Editing an antibody Fv against a bacterial helix-turn-helix transcriptional regulator

Target sequence: MDKEKLLKKFGEKVKLKRAELKLSQEELAFKCGFDRTYISLVERGLRNTSLSNLSILAEGLNTTISSLTEDL

Starting Fv: VH: QVQLQESGGGLVNLGGSMTLSCVASGFTFSKYAMSWVRQTPEKTLELVAAILAGSGITYYPDTLKGRVTISRDNAKKTLYLQMSSLNFEDTALYYCARIDADDANLDYWGQGTTVTVSS VL: DIELTQSPPSLPVSLGDQVSISCRSSQSYVAPGGVYYFHWYLQKPGQSPKLVIYKVSNRASGVPDRFSGSGSGTDFTLKISRVAAEDLGLYFCSQTYRMNITFGSGTKLEIK

The site covers the target's helical residues Glu26, Glu27, Phe30 and Lys31, the following loop with Phe34 and Asp35, and nearby Tyr38 and Glu59. Binder residues carry H: (heavy chain) or L: (light chain), target residues have no prefix, and numbering is sequential along each chain.

All structures and outcomes here are unverified predictions, computed rather than measured. Each mutant is built from and compared with the reference, the best design so far.

Is the L:R98Y mutant a better binder than the reference?

Result: No, it is predicted to be far poorer. In CDR-L3, L:Arg98 lies against Lys31 and Cys32 and forms a salt bridge with Glu59. With neutral tyrosine there, the Fv has no reliable pose, which suggests that the charge pair helps anchor it.

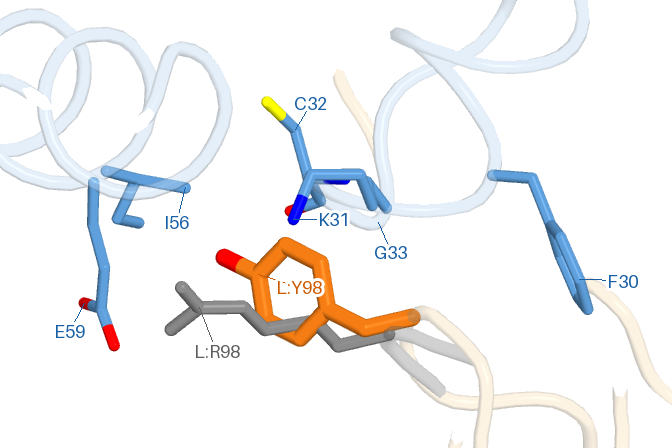
L:R98Y laid onto the reference pose near Lys31, Cys32 and Glu59, with the old side chain gray, the new one orange and target residues blue. Throughout, dashed lines are the polar contacts of just the one model drawn; only those that persist from model to model count as bonds in the text.

Is L:Y29Q an improvement over the reference?

Result: No, it is a large step backward in predicted binding. L:Tyr29 in CDR-L1 makes no consistent target contact, yet glutamine leaves the placement of the Fv uncertain. The contacts do not explain this, though the ring may support the loop's shape.

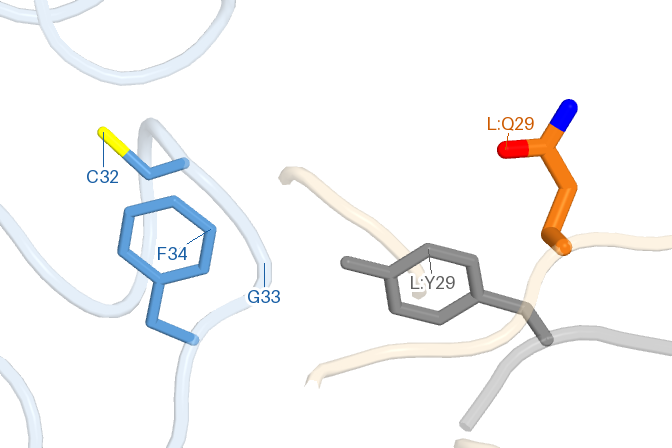
L:Y29Q with Cys32, Gly33 and Phe34.

Is the L:G33T mutant predicted to be the better binder?

Result: Yes, it is predicted better and becomes the reference. L:Gly33 in CDR-L1 has no lasting hold on the target. Threonine hydrogen-bonds to Asp35 through both backbone and side chain and rests against Asp35 and Tyr38, while L:Ala31 also reaches Asp35. The gain probably comes from bringing an unused loop position onto this surface.

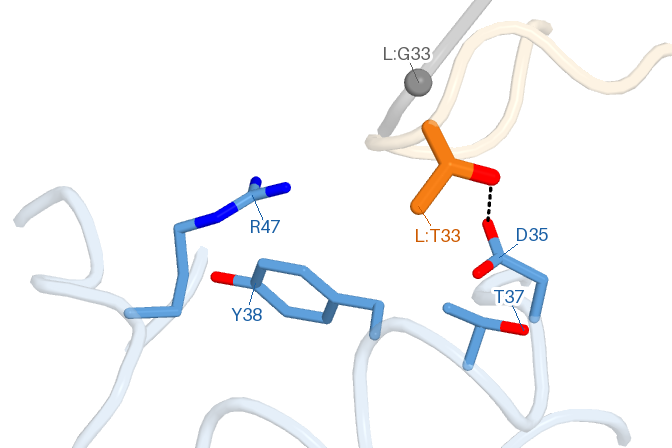
L:G33T with Asp35, Thr37, Tyr38 and Arg47.

Is L:T96R bad news for binding?

Result: Yes, predicted binding suffers. L:Thr96 in CDR-L3 sits against Phe30. Arginine keeps that contact, hydrogen-bonds to the Phe30 backbone and touches Gly33, and new contacts appear elsewhere with Leu23, Glu27 and Gly33. However, L:Ala31 and L:Tyr37 lose Asp35, and H:Ala101 loses Glu26. Accommodating the long side chain seems to cost more than it brings.

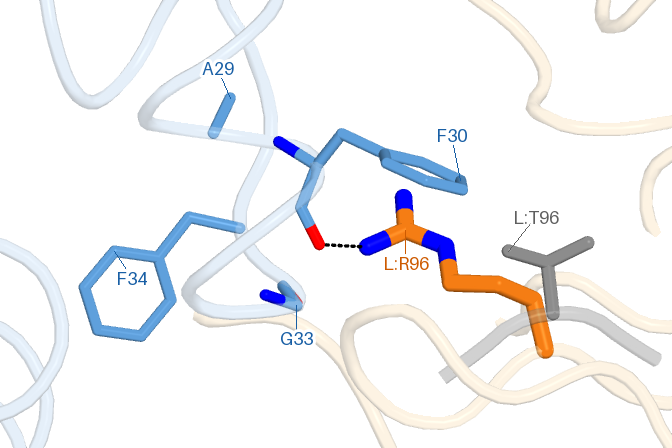
L:T96R with Ala29, Phe30, Gly33 and Phe34.

Do H:S55D and L:R98S together make a better binder?

Result: No, the predicted binding is much poorer. The reference has H:Ser55 of CDR-H2 against Leu23 and L:Arg98 paired with Glu59, whereas the mutant cannot be placed with confidence. Serine cannot form the salt bridge, and aspartate may be unwelcome beside hydrophobic leucine, but the two effects cannot be separated.

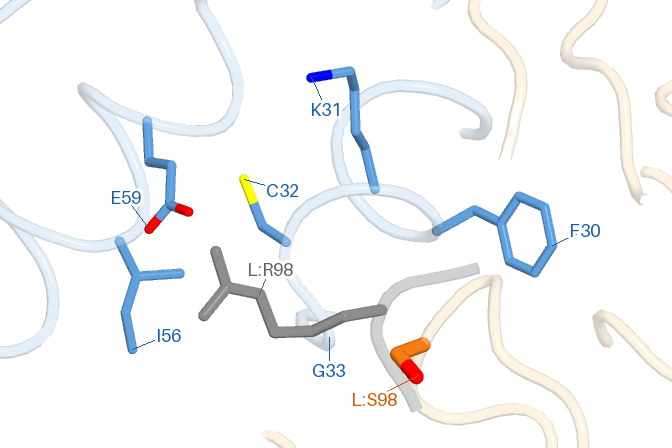
L:R98S laid onto the reference pose near Lys31, Cys32, Ile56 and Glu59.

Does H:I57L combined with L:R98V improve on the reference?

Result: No, the model rates it a major step backward. H:Ile57 in CDR-H2 normally touches Lys31, but again no dependable pose emerges. Leucine is a conservative replacement, so suspicion falls on valine, which cannot pair with Glu59, although neither edit is isolated.

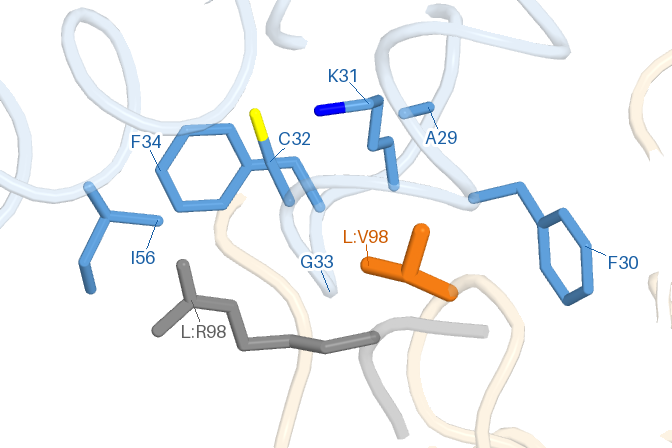
L:R98V laid onto the reference pose near Phe30, Lys31, Cys32 and Ile56.

Is H:A33P predicted to bind better?

Result: Yes, it is predicted better and is carried forward. H:Ala33 in CDR-H1 only grazes Glu27, whereas the proline ring settles against it. H:Asp102 also exchanges an unfavorable approach to the like charge of Glu26 for a packing contact with that residue. A snugger fit on this helix, perhaps aided by proline's rigidity, is the likely benefit.

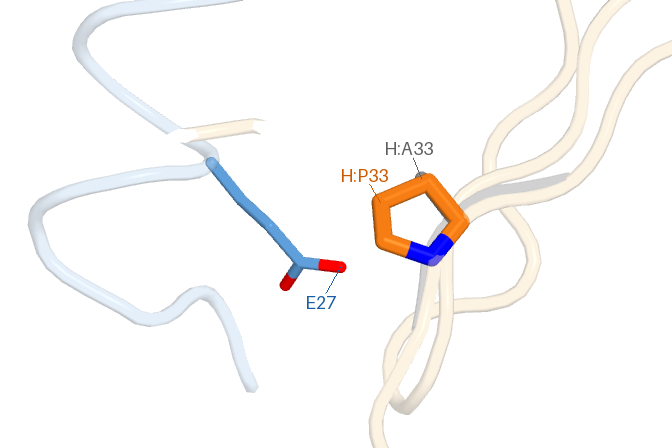
H:A33P with Glu27.

Is the combination of H:I99P and H:D102Y bad news for binding?

Result: Yes, binding is expected to weaken. Both edits lie in CDR-H3. Proline touches Phe30 as isoleucine does, tyrosine keeps Glu26 and adds packing on Arg36, and H:Ala101 gains Phe30. However, H:Pro33 loses Glu27. Proline may reshape the loop, or the acid may suit the neighborhood of Arg36 better, but neither edit can be blamed alone.

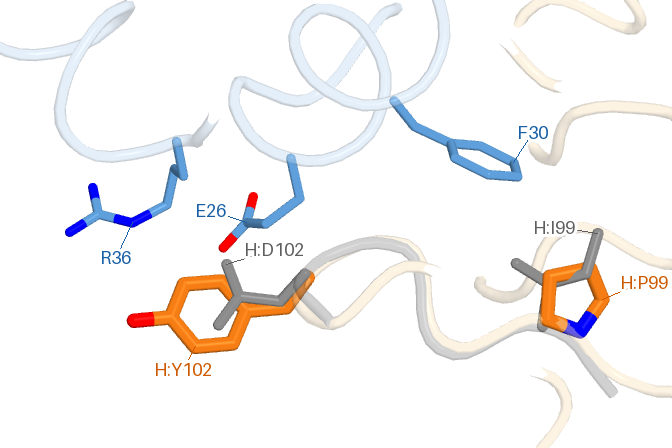
H:I99P and H:D102Y with Glu26, Phe30 and Arg36.

Is the H:S55F mutant a better binder than the reference?

Result: No, it is computed to be far poorer. Where H:Ser55 touches only Leu23, phenylalanine spreads over Lys22, Leu23 and Glu27, and the pose shifts. The backbone at H:55 to H:57 now hydrogen-bonds to Glu27, but H:Ala53 loses its bond to that residue, H:Pro33 leaves it, and H:Ile99 leaves Phe30. The bulky ring apparently gains its contacts by displacing more useful ones.

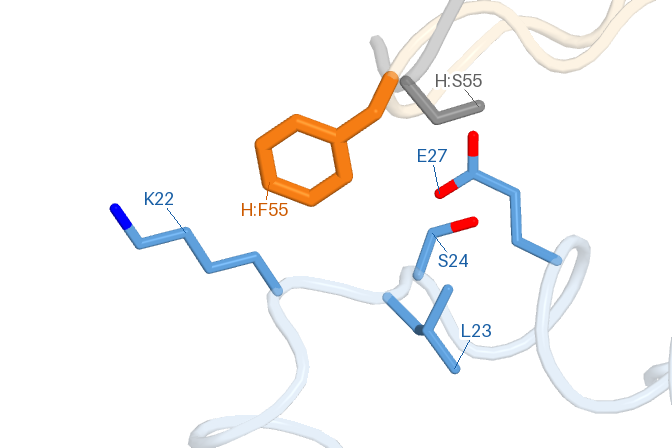
H:S55F with Lys22, Leu23, Ser24 and Glu27, the old binder laid onto the new pose.

Is L:R98I an improvement?

Result: No, predicted binding falls sharply. Isoleucine merely brushes the stretch from Phe30 to Gly33, and the Glu59 salt bridge is gone. L:Ala31 and L:Tyr37 also lose Asp35, and L:Tyr97 loses Gly33. Together with the tyrosine, serine and valine mutants, this suggests that the position needs arginine's reach and positive charge.

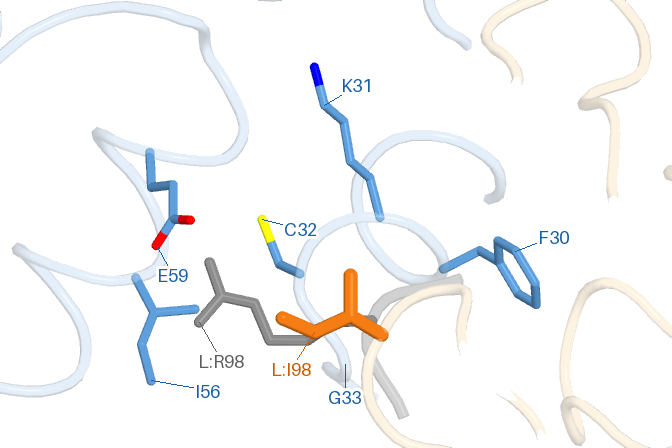
L:R98I with Phe30, Lys31, Cys32, Gly33 and Glu59.

Is the mutant with L:A31S and L:Y37F predicted to be the better binder?

Result: Yes, it is predicted better and becomes the reference. Both CDR-L1 positions lie against Phe34 and Asp35 before and after. Serine adds a hydrogen bond to Asp35, while phenylalanine gives up the bond that L:Tyr37 makes to the Phe34 backbone in the preceding design. A small hydroxyl donor suits a carboxylate and may explain the gain, but the credit belongs to the pair.

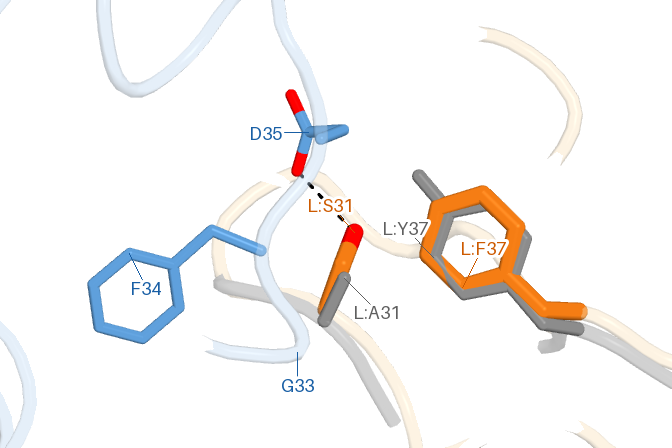
L:A31S and L:Y37F with Gly33, Phe34 and Asp35.

Is H:A101R bad news for binding?

Result: Yes, modelled binding suffers. H:Ala101 in CDR-H3 fits against Glu26 and Glu27. Arginine touches only Glu26 and forms no salt bridge. H:Asp102 loses the salt bridge it has with Arg36 in the reference and sits close to Glu26's like charge. H:Pro33 loses Glu27 and L:Thr33 its backbone bond to Asp35, although H:Leu52 gains Lys31. Small size seems to matter more here than opposite charge.

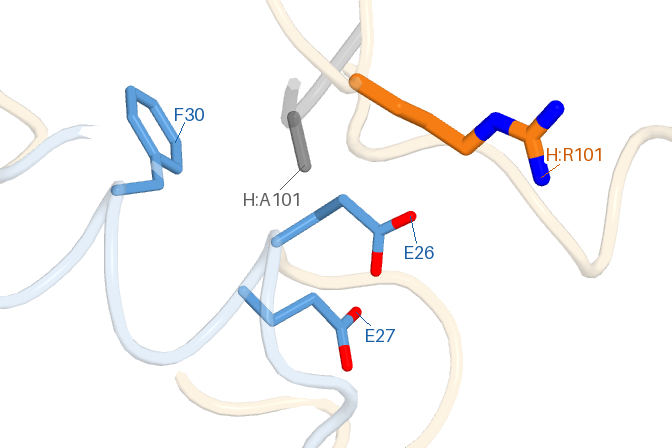
H:A101R with Glu26, Glu27 and Phe30.

Is the H:I57T mutant a better binder than the reference?

Result: No, they are predicted to be on par, so the reference stays. Threonine, branched like isoleucine, preserves the contact with Lys31. H:Leu52 also meets Lys31, and H:Ser55 gains a backbone hydrogen bond with Lys22, without net benefit. The position appears not to need a fully hydrophobic side chain.

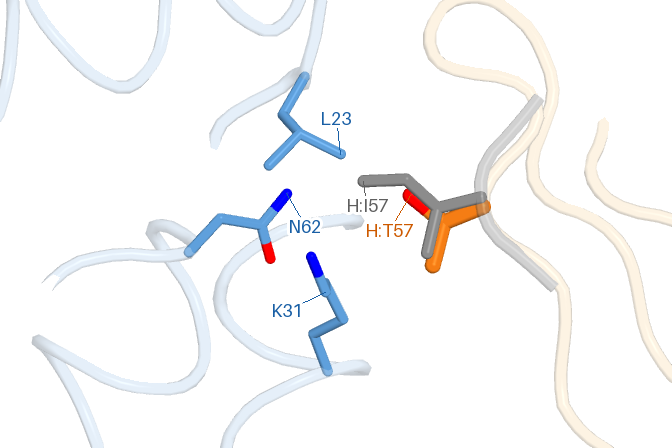
H:I57T with Leu23, Lys31 and Asn62.

Does L:V35I improve on the reference?

Result: No, it is computed to be level and is not kept. Valine and isoleucine at this CDR-L1 position both rest on Asp35, and the extra carbon finds no new partner.

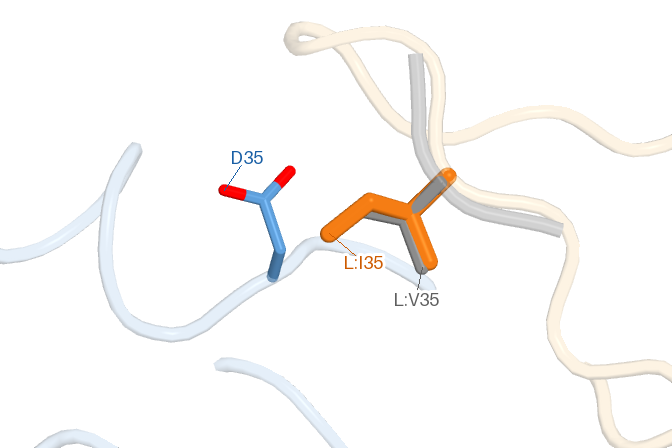
L:V35I with Asp35.

Is L:T33E predicted to be the better binder?

Result: No, it is predicted comparable, and threonine stays. Glutamate retains the backbone bond to Asp35 and the packing on Asp35 and Tyr38. It trades the side-chain hydrogen bond to Asp35 for a salt bridge with Arg47, while L:Ser31 and L:Phe37 lose their packing on Asp35. The gains and losses appear to cancel.

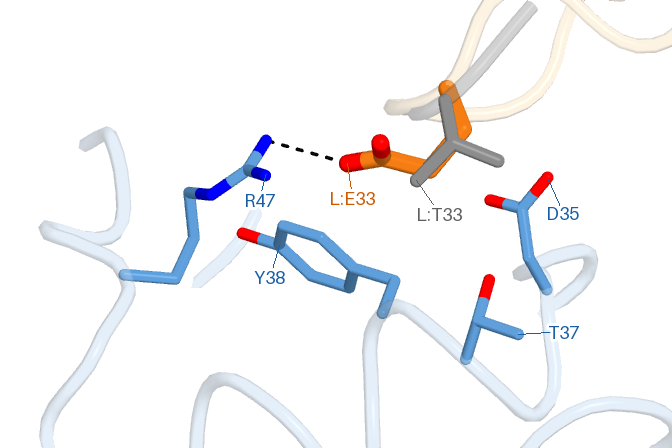
L:T33E with Asp35, Thr37, Tyr38 and Arg47.

The best design carries H:A33P, L:A31S, L:G33T and L:Y37F. It is predicted to bind far better than the starting Fv, with a confidently modelled interface.

Final Fv: VH: QVQLQESGGGLVNLGGSMTLSCVASGFTFSKYPMSWVRQTPEKTLELVAAILAGSGITYYPDTLKGRVTISRDNAKKTLYLQMSSLNFEDTALYYCARIDADDANLDYWGQGTTVTVSS VL: DIELTQSPPSLPVSLGDQVSISCRSSQSYVSPTGVYFFHWYLQKPGQSPKLVIYKVSNRASGVPDRFSGSGSGTDFTLKISRVAAEDLGLYFCSQTYRMNITFGSGTKLEIK

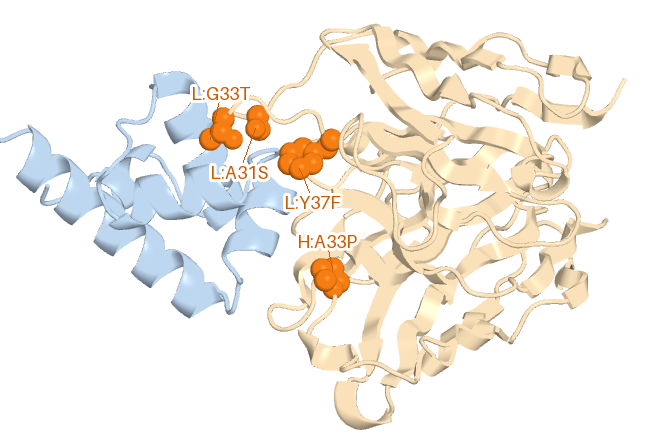
The final complex, with the target pale blue, the binder pale orange and side chains that differ from the start as orange spheres.

The predictions favor a binder that surrounds Phe30 with H:Leu52, H:Ile99, H:Ala104, L:Thr96 and L:Met99, and reaches Glu59 with arginine at L:98. Along Glu26 and Glu27 they favor compact residues, with proline at H:33, alanine at H:101 and the H:Ala53 backbone bonded to Glu27, while H:Asp102 pairs with Arg36. Around Phe34, Asp35 and Tyr38, they prefer threonine or glutamate to glycine at L:33, and serine at L:31 together with phenylalanine at L:37. H:57 and L:35 tolerate similarly shaped replacements.

The predictions argue against neutral residues at L:98, bulky ones at H:55, H:101 or L:96, the H:I99P and H:D102Y combination, and glutamine in place of L:Tyr29. Added contacts tend not to pay when they displace existing ones with Glu27, Phe30 or Asp35.